The target is a bacterial NAD(P)-dependent oxidoreductase.

Target sequence: MSKIIAQSIAFVYAPDAPQPVTEDAPLLDFAEPTYGETARAVHSLEQQITTDPAFIGVVLRYGCLYGAGTGFDAPVDFAPPVHAEAAAYAAVLALQCEQSGIYNAADDDARLSSEKAKRELGFDAGFRL

Starting nanobody, numbered sequentially along the chain: QVQLQESGGGLVQPGGSLRLSCAASGSSFGVIFIGWYRQAPGKQREPVAISKLSGSLWYAEPVKGRFTISRDNAQNKVYLQMNSLKPEDTAVYYCWLYKYFTEEISWGQGTQVTVSS

Computed backbone of the complex, before any changes:
């Protein structure tokens, strides 16, 4: 069976979701006039990846990427961050998945849980190449 | 590419207030963070107030309770209301946004805020 690993973002959750936010939390209202169109597009991508029975689709909702080749040299404070090398390795780990799923992948942060990725993928936010 | 233009900076006495405005042109598609950074003389740019795709707001600790970020969708503007201003708030303030799909950062040209007796 073919596998697809797709990058997404951990910023689509409803603002009143209990923290730390898990992958089961409700999403932002798509009617929201500033961000709703973007949230709808992210959701549509995730659904296309995870619900097609032709392949195993894994979605990685990354924190705010930092490191070489990103827009941030260091982790930001305003959102859960993740180092680009740890994020890239999470995609390698996701090749082991035997079923479709959605995973948060970020540095430890009180706002967002990456425990599913740690448990199921072996995600390590400290990984460096 | 989104164009950002700030206004509303100036000289104000300690304890005073200013309201910064940022006019954005272009599509908001893909924007996941929008807000304000500042740069004091000899310092690196730092985030001040960020509106996130989730709808939640983030404020740097030194400005919590004094600054408020808001948006006027009808005018396509983002505001920073700055109350109880202190000399340490003196900086160039930049409107800023980040687009997810292109990983593109956009900056305005900056507006000077000076808090002095």

All structures and outcomes here come from computation, and none was measured in an experiment.

## Variant 1: Trp58His

Trp58, in the binder's CDR2, lies against the target's Asp77 and Phe78. With histidine there, the design is less likely to bind, by the model. His58 keeps the Phe78 contact and hydrogen-bonds to Asp77, but that bond probably cannot repay the loss of the broad indole surface.

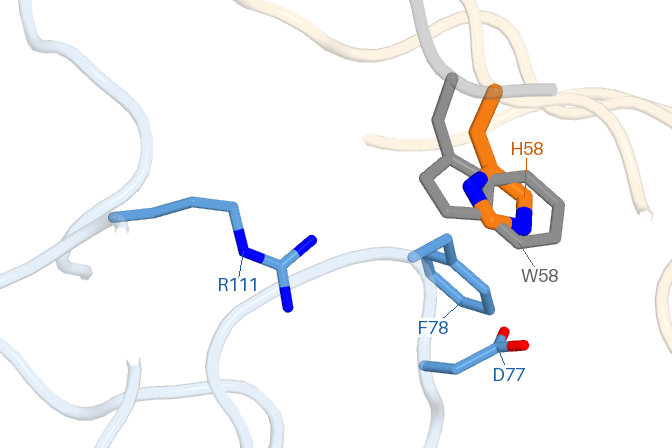
Trp58His beside target Asp77, Phe78 and Arg111, with the old side chain gray, the new one orange and the target blue. Only one of the repeated predictions is pictured each time, with dashes for its possible hydrogen bonds; only those that persist from model to model count as bonds in the text.

## Variant 2: Trp58Val/Tyr100Met

Trp58 changes again, along with CDR3's Tyr100, which covers target Ser8 and Ile9 and hydrogen-bonds to the Gln7 backbone. The predicted effect is strongly negative. The binder cannot be placed reliably, perhaps because two separate patches lose an aromatic ring at once.

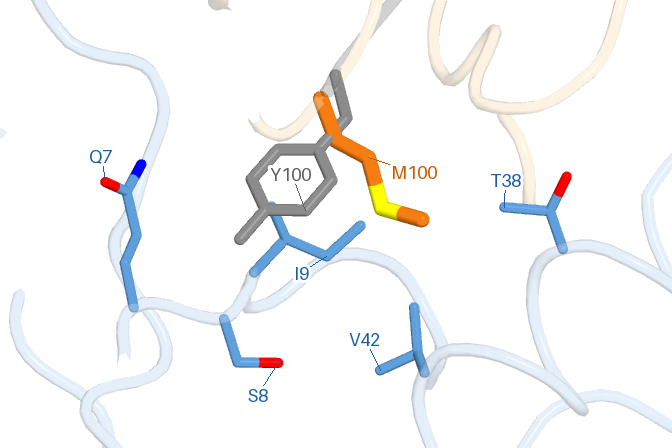
Tyr100Met near target Gln7, Ser8 and Ile9.

## Variant 3: Leu53Lys/Trp58Phe/Trp96His

Besides Trp58, this variant replaces CDR2's Leu53, which touches target Val12, Tyr35 and Thr38, and CDR3's Trp96, which meets target Phe72 and Phe78. By the model, binding becomes far less likely. No dependable pose emerges. Adding a charge and shrinking two rings may all disturb nonpolar packing, but their shares cannot be separated.

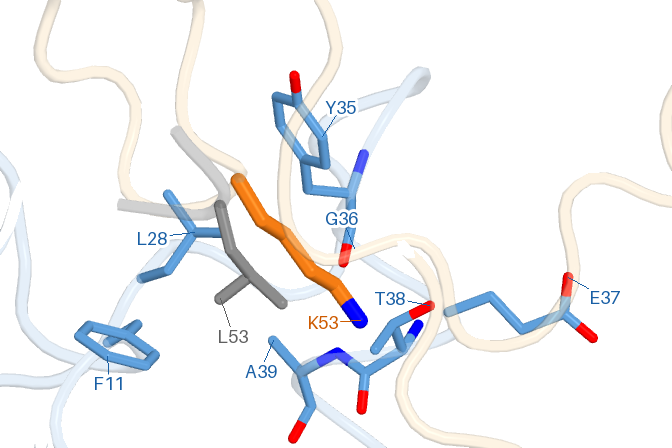
Leu53Lys, overlaid on the earlier pose, near target Tyr35 and Thr38.

## Variant 4: Phe101Trp

Phe101 in CDR3 only grazes Ala41 and Val42 on a target helix. The swap has essentially no predicted effect and is not kept. Trp101 settles against Val42, and neighboring Tyr100 adds contact with target Gln7, apparently too little to matter.

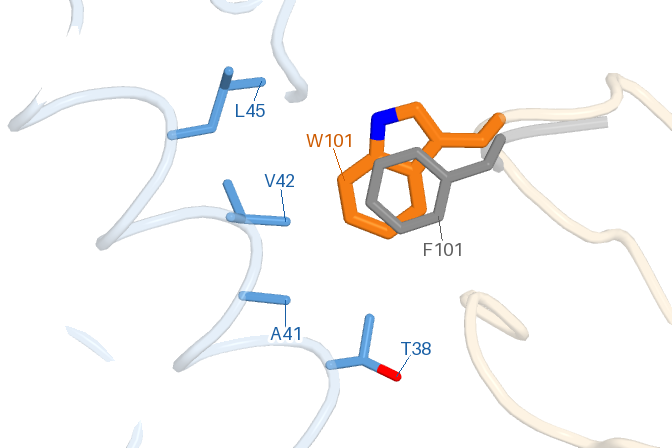
Phe101Trp beside target Ala41 and Val42.

## Variant 5: Phe33Tyr/Ile105Asp

Phe33 in CDR1 nestles among target Phe11, Cys64, Phe78 and Ala79, while CDR3's Ile105 rests on target Gly71. This variant is much less likely to bind, by the model, and its position on the target is uncertain. Either a hydroxyl in a nonpolar pocket or a carboxylate near backbone carbonyls could be costly.

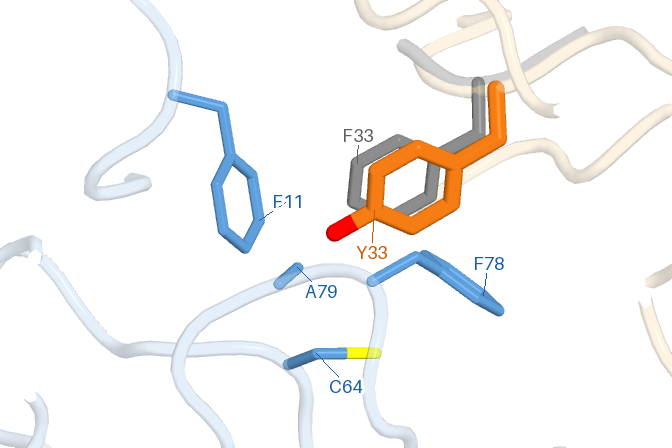
Phe33Tyr among target Phe11, Cys64, Phe78 and Ala79.

## Variant 6: Glu103Asn

The binder's Glu103, in CDR3, just brushes target Gln7. The prediction is about level, so the starting design stays. Asn103 skims target Gly69 instead, and Tyr100 moves its hydrogen bond from the backbone of Gln7 to its side chain. Position 103 seems too peripheral to contribute much.

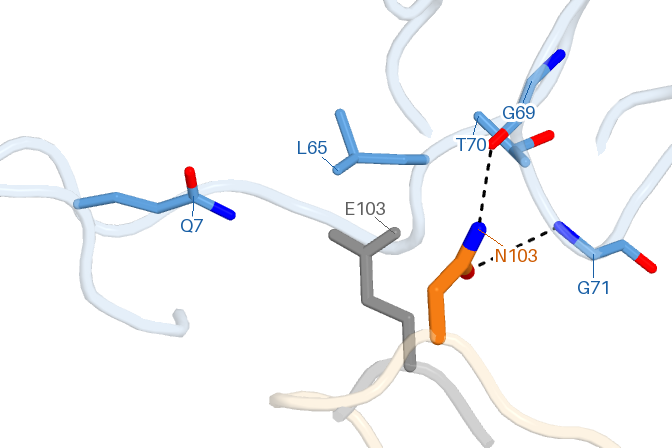
Glu103Asn near target Gln7 and Gly69.

## Variant 7: Tyr100Phe/Glu103Gln/Ile105Gln

These CDR3 swaps replace Tyr100 on the target's Gln7–Ile9 strand, Glu103 at the edge of Gln7, and Ile105 on Gly71. The predicted effect is positive, and this becomes the best design so far.

Phe100 gives up the hydrogen bond but lies along all three strand residues, while Gln103 remains marginal. Gln105 hydrogen-bonds to the Gly71 backbone and reaches target Phe72. A long, neutral amide plausibly suits the exposed backbone of a glycine loop, though no swap can be credited alone.

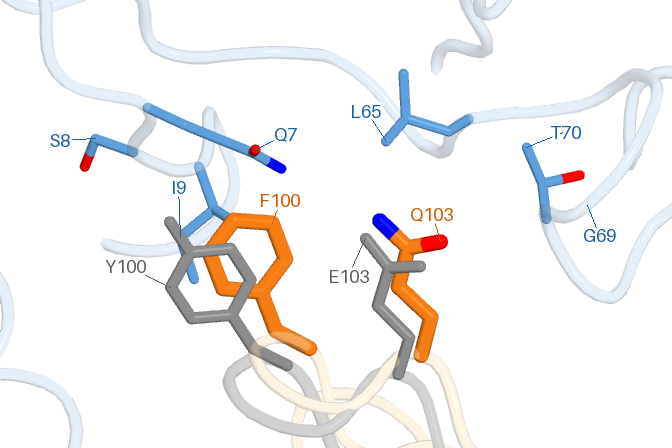
Tyr100Phe and Glu103Gln near target Gln7, Ser8, Ile9 and Thr70.

## Variant 8: Ser54Asn

In the best design so far, CDR2's Ser54 makes only glancing contact with target Phe11, Tyr13, Ala14, Pro15 and Leu28. Asparagine makes binding more likely, by the model, and is carried forward. Asn54 hydrogen-bonds to the Tyr13 backbone and fits against Pro15 and Leu28, although binder Leu53 loses target Val12. The extra length probably lets a polar group reach a partner that serine misses.

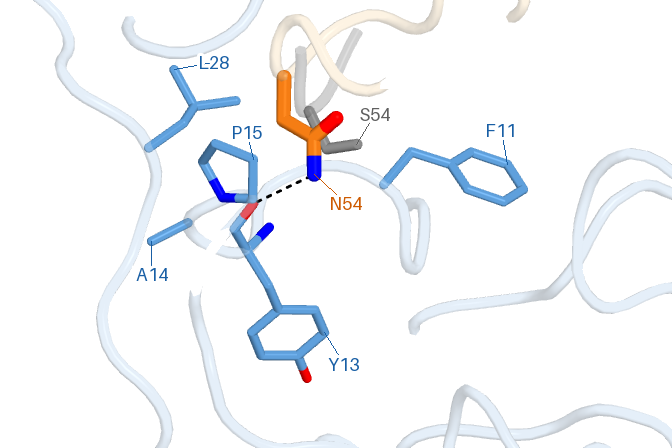
Ser54Asn beside target Tyr13, Pro15 and Leu28.

## Variant 9: Ile50Leu/Lys52Met

In CDR2, Ile50 touches target Phe78, and Lys52 hydrogen-bonds to that residue's backbone despite the like charge of target Arg111 nearby. The pair has a negative predicted effect.

Leu50 adds target Phe72, and Met52 meets Phe11, Phe78 and Ala79. However, the hydrogen bond goes and the binder shifts, pulling its framework Pro47 off Phe78 and its Phe33 off Ala79. Lysine's bond may matter more than the repulsion, though Leu50 could also be responsible.

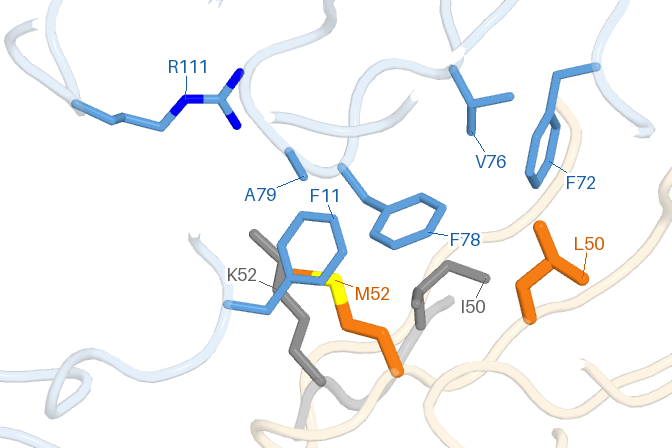
Ile50Leu and Lys52Met near target Phe72, Phe78 and Arg111.

## Variant 10: Phe100Leu

The binder's Phe100 spans target Gln7, Ser8 and Ile9. By the model, the leucine variant is less likely to bind. Leu100 reaches only Ile9, and other contacts slip, including binder Phe33 with target Cys64. A flat ring seems to cover this strand better than a shorter, branched chain.

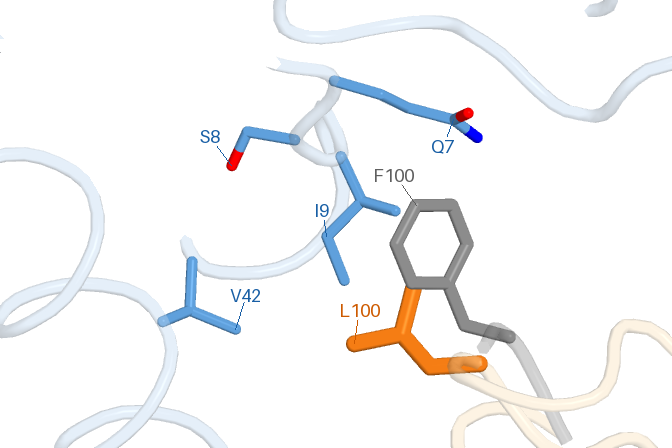
Phe100Leu against target Gln7, Ser8 and Ile9.

## Variant 11: Trp58Phe/Gln105Ser

Trp58 covers target Asp77 and Phe78, while Gln105 bonds to the Gly71 backbone and touches Phe72. Here the predicted effect is large and negative. Phe58 keeps both partners with a smaller ring, but Ser105 loses the hydrogen bond and hardly reaches Phe72. Shortening both side chains probably loosens the fit around the two target phenylalanines.

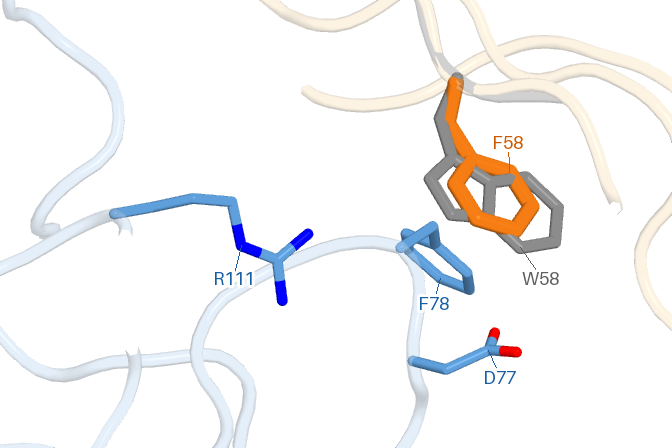
Trp58Phe beside target Asp77 and Phe78.

## Variant 12: Gly30Lys/Leu53Thr

CDR1's Gly30 hydrogen-bonds through its backbone to target Thr38, and Leu53 now touches target Leu28, Tyr35 and Thr38. The model makes binding far less likely. The binder adopts a different pose, with Lys30 bonded to the target's Thr34 backbone and Thr53 against Phe78. Crowding at position 30 or lost packing at 53 could have dislodged it from the helix.

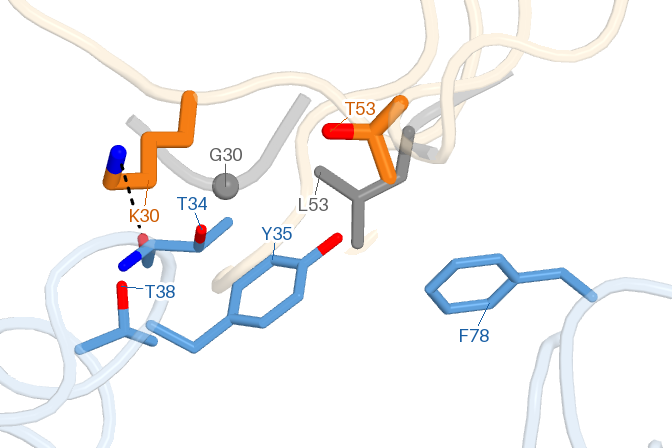
Gly30Lys and Leu53Thr near target Thr34, Thr38 and Phe78, with the old binder overlaid on the new pose.

## Variant 13: Gly30Gln/Asn54Tyr

This variant replaces Gly30, bonded to target Thr38, and Asn54, bonded to the Tyr13 backbone beside Pro15 and Leu28. A strongly negative effect is predicted. Gln30 finds no stable partner. Tyr54 keeps Pro15 and Leu28, adds target Glu32 and bonds to the Asp29 backbone, but both original hydrogen bonds are gone. The bulkier residues may prevent a close approach.

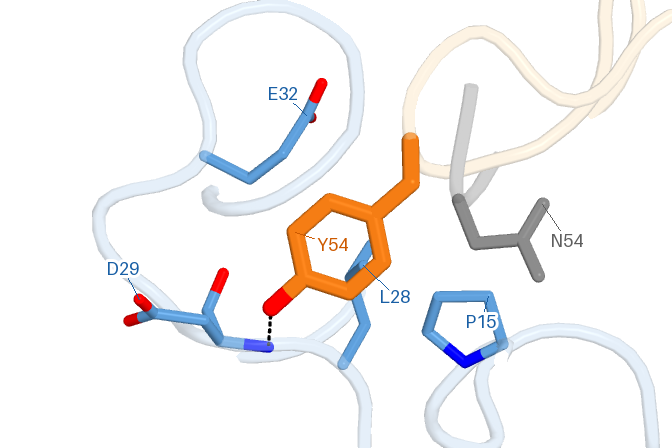
Asn54Tyr near target Pro15, Leu28, Asp29 and Glu32, with the old binder overlaid on the new pose.

## Variant 14: Phe101Trp/Thr102Glu

In CDR3, Phe101 by now rests on target Val42, and Thr102 has no lasting target contact. The variant is more likely to bind, by the model, and becomes the best design so far.

Trp101 spans Thr38 and Val42, a helical turn apart, while Glu102 stays clear of the target. Binder Ile32, Leu53 and Asn54 gain target Ile9, Ala39 and Phe11, respectively, as some other contacts fade. The larger ring may help, but it was neutral alone in variant 4, so the gain may depend on earlier swaps or on Glu102, whose role the contacts do not explain.

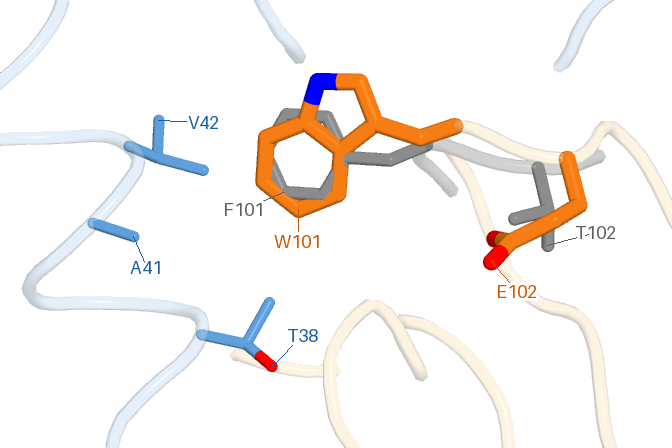
Phe101Trp and Thr102Glu near target Thr38, Ala41 and Val42.

## Variant 15: Ser28Asn/Phe29Leu/Tyr98Leu

In CDR1, Ser28 grazes target Thr38, and Phe29 covers Glu37, Thr38 and Ala41. CDR3's Tyr98 touches target Phe72 and hydrogen-bonds to the Thr70 backbone. Together the swaps have a negative predicted effect. Asn28 remains peripheral, Leu29 holds only Glu37, and Leu98 keeps Phe72 without the hydrogen bond. The leucines probably lack the reach of the aromatics they replace.

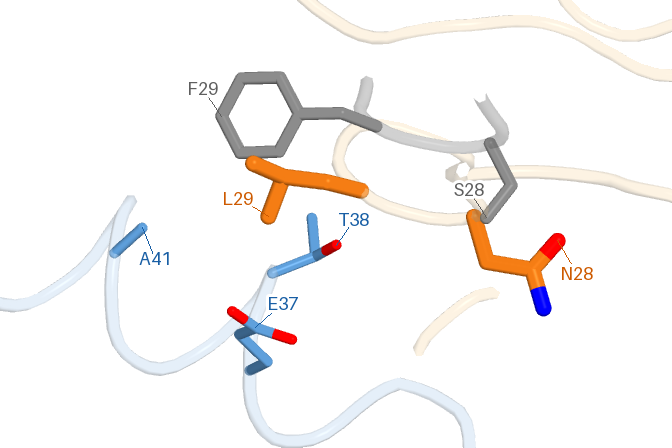
Ser28Asn and Phe29Leu beside target Glu37, Thr38 and Ala41.

## Variant 16: Gln103Leu

The binder's Gln103 now leans on target Thr70. Leucine leaves the predicted chance of binding about unchanged and is not kept. Leu103 makes the same contact, again suggesting a tolerant position.

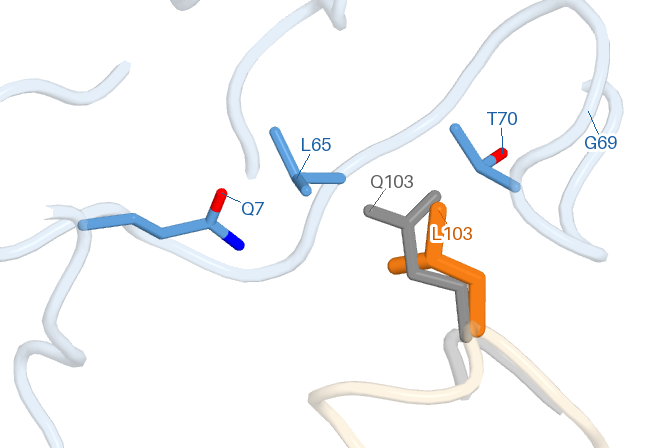
Gln103Leu beside target Thr70.

## What the target asks of a binder

The best design overall is variant 14, carrying Ser54Asn/Tyr100Phe/Phe101Trp/Thr102Glu/Glu103Gln/Ile105Gln. By the model, it is far more likely to bind than the starting design, and its interface is predicted with confidence.

Final sequence: QVQLQESGGGLVQPGGSLRLSCAASGSSFGVIFIGWYRQAPGKQREPVAISKLNGSLWYAEPVKGRFTISRDNAQNKVYLQMNSLKPEDTAVYYCWLYKFWEQEQSWGQGTQVTVSS

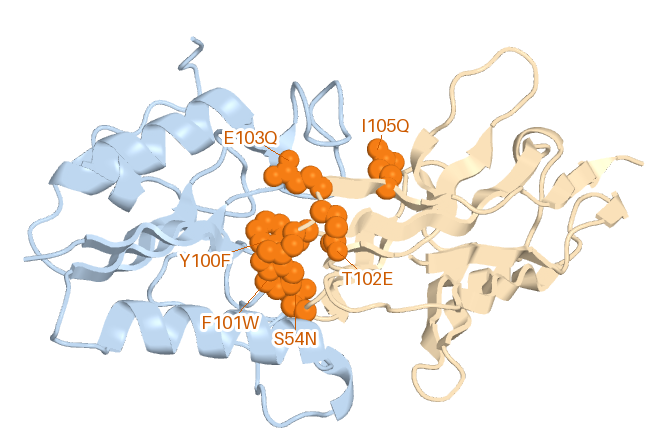
The final complex, with the target pale blue, the binder pale orange and the changed side chains as orange spheres.

The predictions favor aromatic coverage of the target's nonpolar surface. Binder Phe33, Trp58, Trp96 and Tyr98 gather around target Phe11, Phe72 and Phe78, and Phe100 lies along the Gln7–Ile9 strand. Binder Phe29, Leu53 and Trp101 hold the helix around Thr38, where Gly30 allows a close backbone hydrogen bond. Single swaps support large rings at 58 and 100, while the evidence for the others comes from combinations.

They also favor polar groups that reach the target's backbone: binder Asn54 to Tyr13, which has the most direct support, along with Lys52 to Phe78, Tyr98 to Thr70 and Gln105 to Gly71. Position 103 accepts varied side chains.

The changes to avoid, by the model, are smaller residues at 58 or 100 and, less certainly, bulk at 30 or 54, short side chains at 105, loss of Lys52, and added polarity at 33, 53 or 96.